The target is the PTS lactose/cellobiose transporter subunit IIA from Bacillales.

Target sequence: MNYEETMMQLILHGGNARGAAYEALDKAEEYQFDEAEKLLQEAHEEFLKAHKFQTQLIQSQEEGTVPSFFMIHAQDHVMTAQAELQLIKRLIRQIRQIEKFEKRLEELEKKVGQNE

Starting antibody, with its heavy (HC) and light (LC) variable domains each numbered sequentially: VH: DVQLQESGPSLVKPSQTLSLTCSVTGDSITNNNWSWIRKFPGNRLEYMGFVLEKDLTYYNPSLKSRISITRDTSKNQYYLDLNSVTTEDTATYYCANYSGTYWGQGTLVTVSA VL: DIVLTQSPATLSVTPGNSVSLSCRASQSVGTSLHWYQQKSHESPRLLIKYASHSMSGIPSRFSGSGSGTDFTLSINSVETEDFGMYFCQQNLPLNNTFGGGTKLEIK

The predicted pose of the binder on its target:
């Protein structure tokens, strides 16, 4: 296992996962939920790839060695990406509910205007 | 919308350095990871390498020390330098983001005496 | 290097028929296998990411399947606009590689 290549894999795919997750949130804020879901799928696949390298690194860690500051940084990227992805999924769920209530409110306002 | 555009010479002499620029508009280059890819005559694609945060780079081993990929965040551009070119480096060169969702239009570079 | 072998090299089809394009990896790439279309005088267009995830704006007649070493791009009811080159690409290791391509042409 090349230590530097593993570190680059964590940074690359952790960053990709985070980026796709936030892009999904942006699309959801525009009520483009099909696009958001495709971006969440991309984020998940990127996270799985990063997590696989993280697991390989942990399993190959030699006893008595101390990980570099850059490796610790790369590991934190993966963990924060995981947390942010979960929070973003919950935010998107709430945005779906907001759109549902907006549509319901618009229909009620339309019916009230017609009965006046 | 994110758009990429390659620029540089269309003709380079053997043994010289091929230098290309990718200009990115519609987003900051710090928000993506950036690649160079080339297509040879005969429709064969080669992934040349990429650059990511903190200017970390990865290069195709077949290109080893001949290739350099750099970026300039103040100009929102990234670059390809390919040293010591031969006629076998004649290809259409593309800039793209790493995930492959944004591509430039491609620029044909011919290496000929 | 992970070698991607695409077959057939050329596929002649009458519009309206369905086809399958094959990509085989020399070693497992998991699901890190992506499909591109490239028409004459155009840049590559990403169709399918991670073996089976269709990109936004891609017609539903395109679908991908497979994992590990054997991957398939399926096109149901080929349209005249679908003719061109198709490439698979893997990015499991840092050294990304492309397949040799399949040319889809009118029969």

All structures and effects described here are computed predictions about the binding interface, not measurements.

Round 1 takes the starting antibody as the working design. In the third light-chain loop, LC Leu92 makes a backbone hydrogen bond to target Gln9, which LC Pro93 grazes. What happens with phenylalanine in place of Leu92 and tyrosine in place of Pro93?

Prediction: Modelled binding is about the same, so neither is kept. LC Phe92 rests against target Lys49, while LC Tyr93 finds no steady partner. Gains elsewhere may offset the lost Gln9 bond.

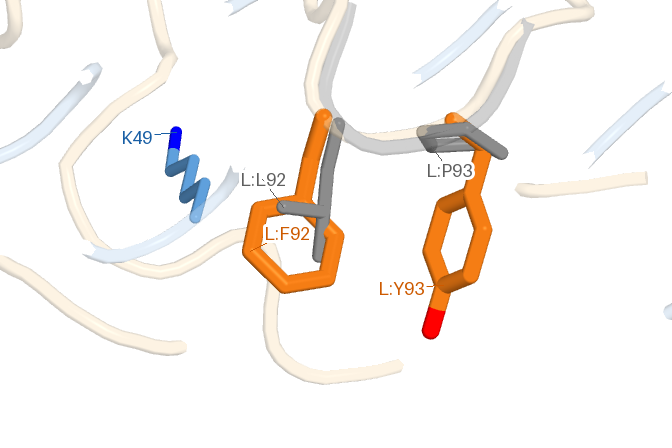
LC Leu92Phe and Pro93Tyr by target Lys49, with the old binder overlaid on the new pose; old side chains are gray, new ones orange and target residues blue. In every panel, a dashed line is a polar contact in that particular model; some don't hold up in repeat predictions, and the text doesn't count them.

Round 2 changes only LC Leu92, the partner of target Gln9. How does tryptophan fare in its place?

Prediction: Predicted binding is weaker, and leucine stays. The large ring lies against target His13, Lys49 and Phe53, but the Gln9 bond is gone. Added contact evidently does not guarantee a better fit.

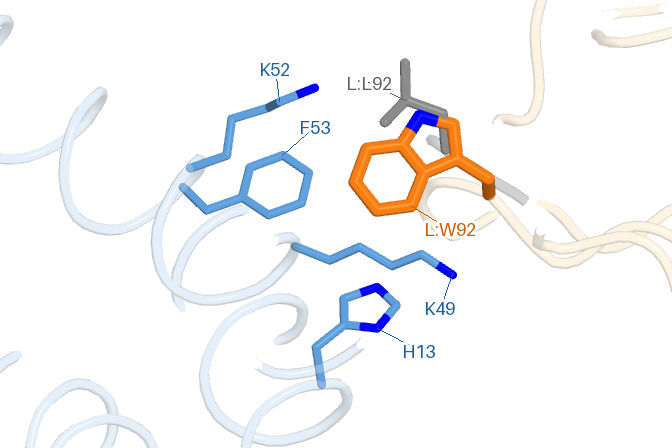
LC Leu92Trp with target His13, Lys49, Lys52 and Phe53.

Round 3 turns to LC Leu94, which sits against target Glu5, Met8 and Gln9. What does valine in its place do?

Prediction: The variant is far less likely to bind, by the model, and is dropped. It has no reliable placement on the target. Valine is also hydrophobic, but probably too short to fill this spot.

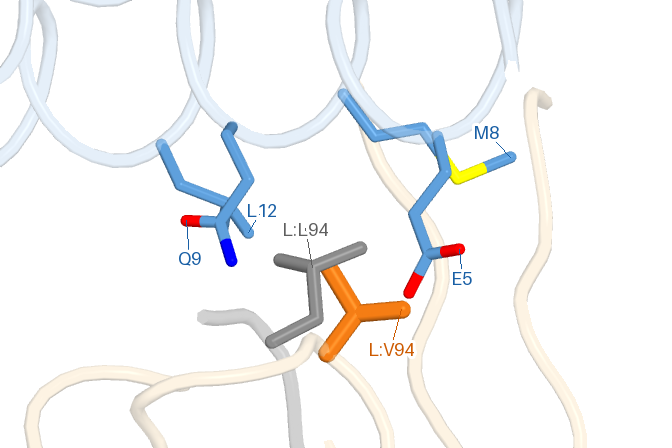
LC Leu94Val with target Glu5, Met8, Gln9 and Leu12.

Round 4 involves each chain's second loop, where HC Leu52 contacts target Ile11 and Leu12, and LC His53 contacts target Gln41 and Glu45. What about tryptophan in place of Leu52 and tyrosine in place of His53?

Prediction: Predicted binding is much weaker, with no trustworthy pose, and both are discarded. Either larger ring could crowd the interface.

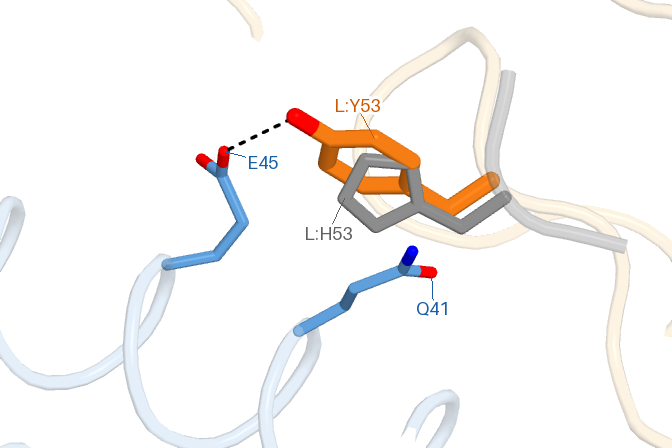
LC His53Tyr with target Gln41 and Glu45.

Round 5 puts isoleucine in place of HC Tyr98, a third-loop residue resting on target Leu12, and tyrosine in place of LC Pro93, beside target Gln9. What follows?

Prediction: The model cannot dock this variant convincingly and finds it far less likely to bind. Neither substitution stays. LC Tyr93 is tolerated in round 1, so suspicion falls on losing the HC Tyr98 ring.

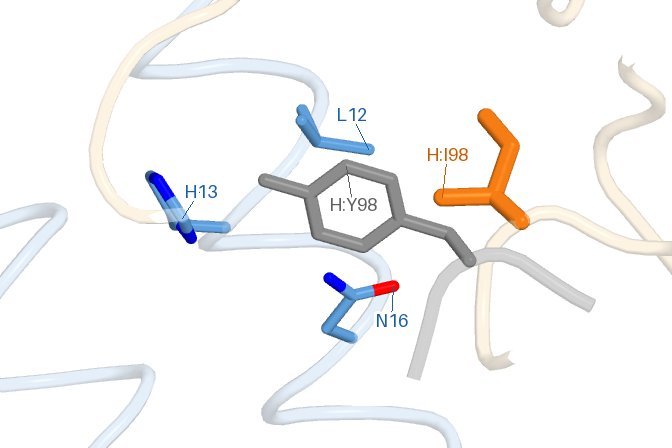
HC Tyr98Ile with target Leu12, His13 and Asn16.

Round 6 tries glutamate in place of LC Ser56, which hydrogen-bonds to target Glu35, and arginine in place of LC Asn91, which brushes target Lys49. How does the pair do?

Prediction: Modelled binding weakens sharply, the pose is uncertain, and the pair is rejected. Each substitution brings like charges together, so repulsion at either site is plausible.

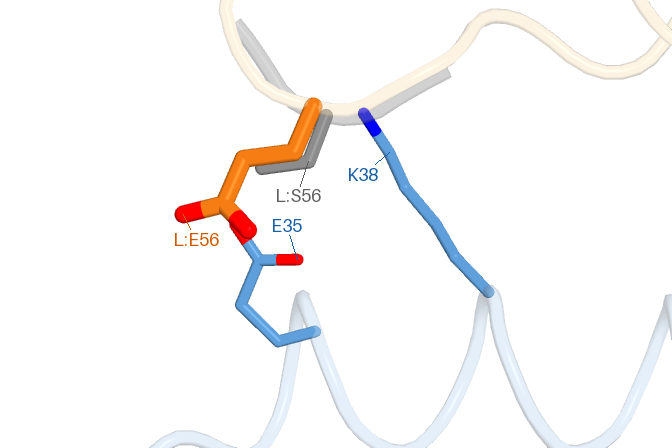
LC Ser56Glu, overlaid on the earlier pose, with target Glu35 and Lys38.

Round 7 concerns the first loops. HC Asn33 hydrogen-bonds to target Asn16, and LC Ser32 lightly touches target Lys49. What comes of tyrosine in place of Asn33 and glutamine in place of Ser32?

Prediction: Both are set aside, as predicted binding is far weaker and no dependable pose emerges. These small polar residues may occupy spaces too tight for larger ones.

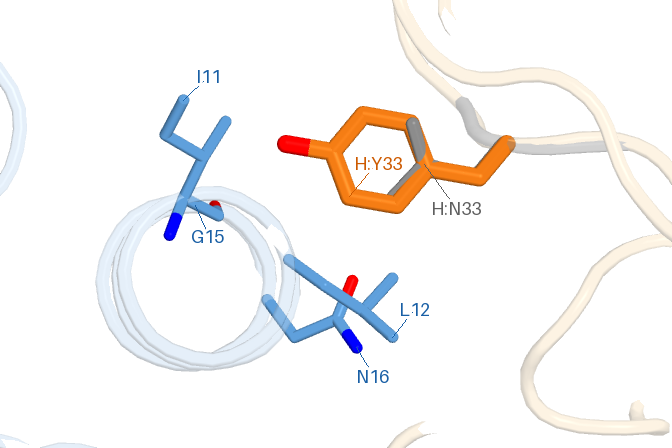
HC Asn33Tyr, overlaid on the earlier pose, with target Ile11, Leu12, Gly15 and Asn16.

Round 8 uses glutamine in place of HC Glu53, which contacts target Ile11, and leucine in place of HC Tyr98, over target Leu12. What is the effect?

Prediction: By the model, the variant is much less likely to bind, and it is abandoned. Its placement is unreliable. Again an aliphatic replacement for HC Tyr98 accompanies a large loss, though removing the neighboring loop's negative charge could also be responsible.

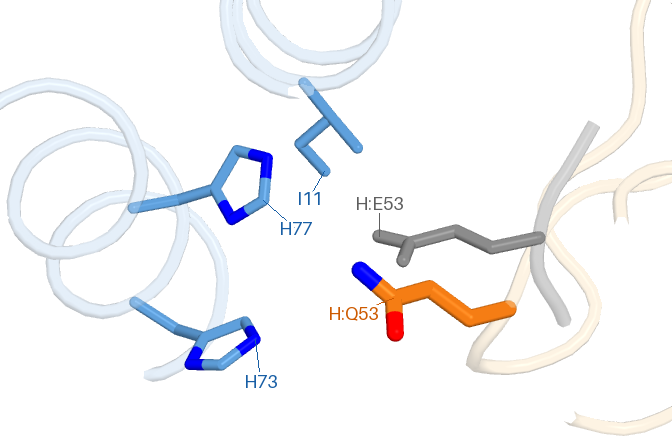
HC Glu53Gln with target Ile11, His73 and His77.

Round 9 has aspartate in place of HC Asn32, which lacks a steady target contact, and threonine in place of LC Asn91, which skims target Lys49. Does binding change?

Prediction: Predicted binding holds roughly level, and the working design stands. Neither new residue engages the target consistently, which probably explains the indifference.

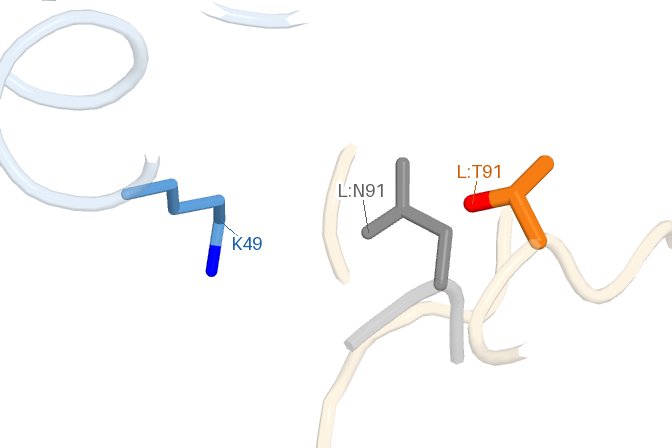
LC Asn91Thr with target Lys49.

Round 10 returns to LC Pro93 and its faint contact with target Gln9. What does aspartate in its place bring?

Prediction: The variant is about as likely to bind, by the model, and is not adopted. Aspartate also just grazes Gln9, suggesting that this side chain matters little here.

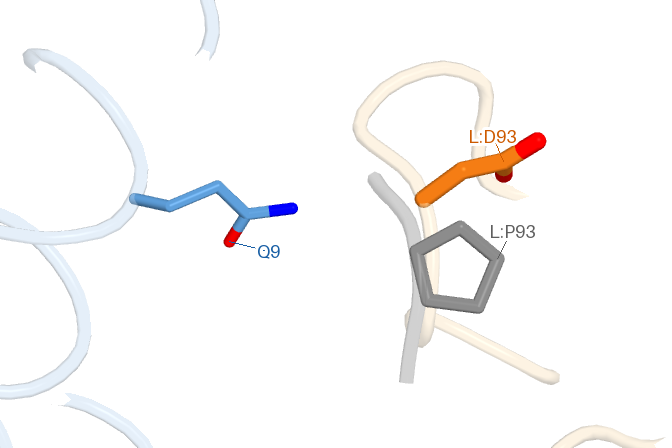
LC Pro93Asp with target Gln9.

Round 11 sets glycine in place of HC Ser99, which has no steady target contact, and isoleucine in place of LC Ser54, which brushes target Lys38. What results?

Prediction: Modelled binding hardly moves, so both serines remain. The new residues are as peripheral as the old.

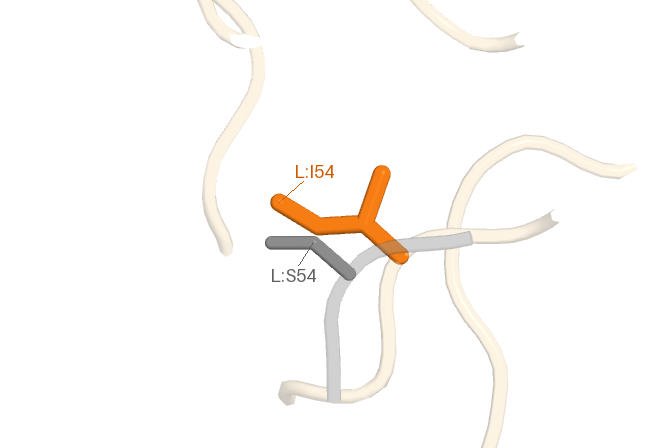
LC Ser54Ile, with no target residue near enough to draw.

Round 12 changes two residues without steady target contacts. What happens with lysine in place of HC Ser99 and serine in place of LC Gly30?

Prediction: Predicted binding is stronger, and both enter the working design. HC Lys99 only grazes target Asn16, and LC Ser30 has no steady partner. Elsewhere, HC Phe50 gains contact with target Met8, and LC Tyr50 with target Glu42. Lysine may suit the acidic surface nearby, but the gain cannot be assigned to either substitution.

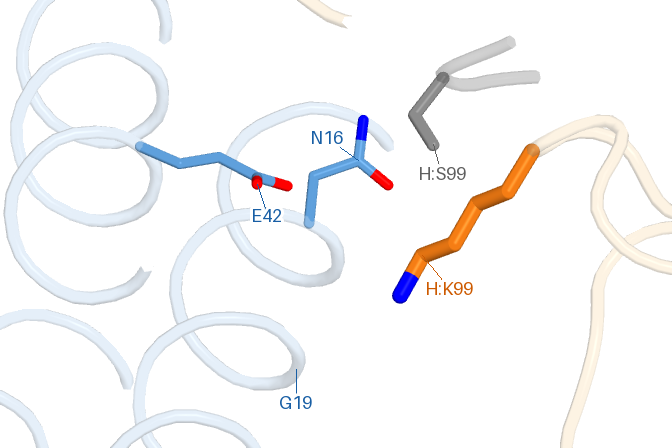
HC Ser99Lys with target Asn16, Gly19 and Glu42.

Round 13 examines LC Ser32, which now hydrogen-bonds to target Lys49. How does glutamine do in its place?

Prediction: The model finds the variant less likely to bind, so serine stays. Glutamine merely brushes target His13 and Lys49, and HC Phe50 loses target Met8. The longer side chain probably cannot reproduce serine's close bond, consistent with round 7.

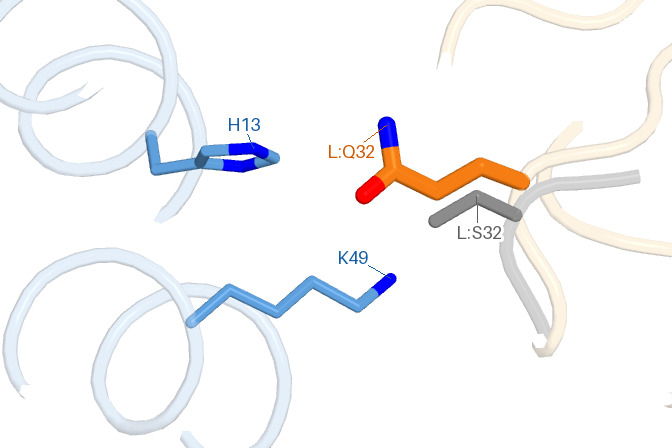
LC Ser32Gln with target His13 and Lys49.

Round 14 combines isoleucine in place of HC Leu52, now against target Met8 and Leu12, with tryptophan in place of LC Leu92, still bonded to target Gln9. What is the outcome?

Prediction: Modelled binding strengthens, and both are carried forward. HC Ile52 contacts target Met8 and Ile11, while LC Trp92 covers target His13, Lys49 and Phe53. Those same tryptophan contacts accompany a loss in round 2, so the difference may come from isoleucine or the round 12 substitutions.

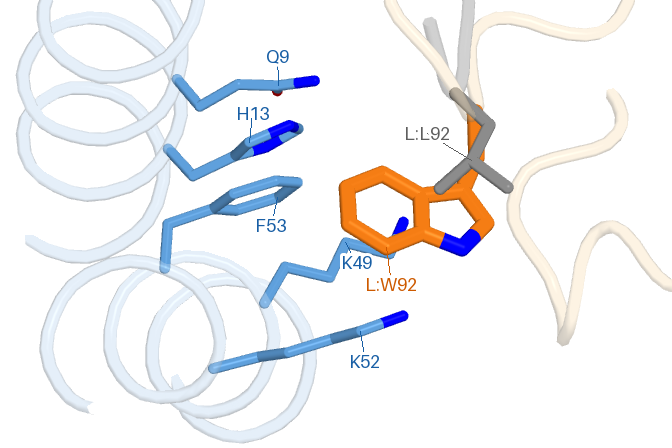
LC Leu92Trp with target Gln9, His13, Lys49, Lys52 and Phe53.

Round 15 revisits LC Asn91, now without a steady target contact. What does serine in its place do?

Prediction: This variant is more likely to bind, by the model, and becomes the working design. LC Ser91 hydrogen-bonds to target Lys49 through both backbone and side chain. LC Ser32 gains bonds to target Glu45, although LC Trp92 leaves target His13 and Phe53. A small side chain seems to let the loop settle against Lys49. Threonine makes no such bonds in round 9, perhaps because of its extra methyl or different neighbors.

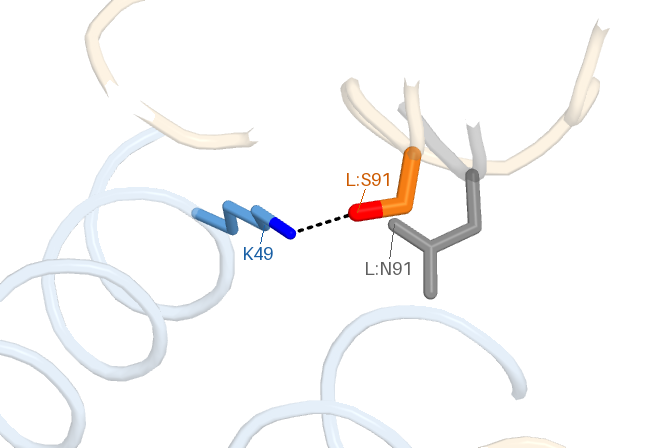
LC Asn91Ser with target Lys49.

Round 16 addresses the second light-chain loop. LC Tyr50 lies across target Glu42, Glu45 and Glu46, hydrogen-bonding to Glu46. LC His53 bonds to target Glu35 and contacts Lys38 and Leu39. What about arginine in place of Tyr50 and proline in place of His53?

Prediction: Predicted binding is far weaker, and neither is kept. Arginine forms a salt bridge with Glu42 but loses the Glu46 bond, while proline only grazes Glu42. The new charge pair apparently cannot replace what the two rings supplied.

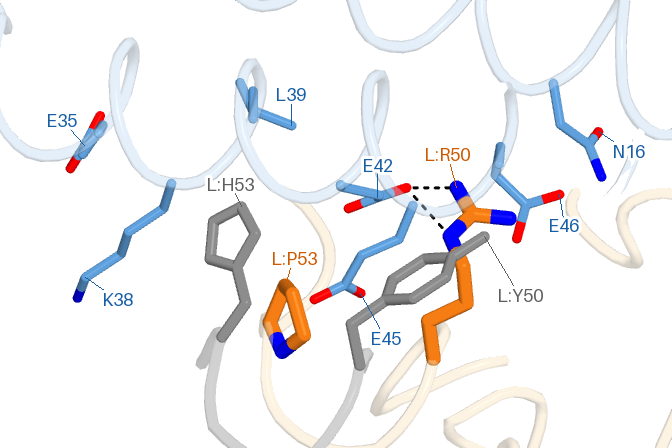
LC Tyr50Arg and His53Pro with target Glu35, Lys38, Leu39, Glu42, Glu45 and Glu46.

The best design overall comes from round 15 and carries HC Ile52 and Lys99 with LC Ser30, Ser91 and Trp92. Its predicted binding is far stronger than the starting antibody's, and its modelled interface is confident.

Final sequence: VH: DVQLQESGPSLVKPSQTLSLTCSVTGDSITNNNWSWIRKFPGNRLEYMGFVIEKDLTYYNPSLKSRISITRDTSKNQYYLDLNSVTTEDTATYYCANYKGTYWGQGTLVTVSA VL: DIVLTQSPATLSVTPGNSVSLSCRASQSVSTSLHWYQQKSHESPRLLIKYASHSMSGIPSRFSGSGSGTDFTLSINSVETEDFGMYFCQQSWPLNNTFGGGTKLEIK

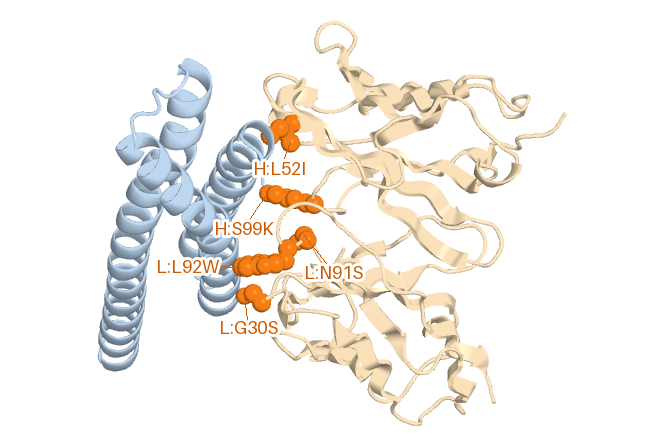
The whole final complex, with the target pale blue, the binder pale orange and side chains that differ from the start as orange spheres.

The predictions favor a binder that serves two helical patches. The hydrophobic patch of target Met8, Ile11 and Leu12 takes well-fitted nonpolar and aromatic side chains: HC Phe50, Ile52 and Tyr98, and LC Leu94. At its edge, HC Glu53 hydrogen-bonds to target His73 and His77.

The charged patch favors precisely placed hydrogen bonds. Small hydroxyl residues at LC 30, 31, 32 and 91 engage target Glu45 and Lys49, with LC Trp92 alongside. LC Tyr50 and His53 add rings that bond to target Glu46 and Glu35, and framework residue LC Lys49 pairs with target Glu42.

The predictions argue against shortening LC Leu94 or enlarging LC Ser32. Less certainly, since the evidence comes from paired substitutions, they also discourage replacing the rings of HC Tyr98, LC Tyr50 or LC His53, adding bulk at HC 33 or 52, and placing like charges opposite target Glu35 or Lys49.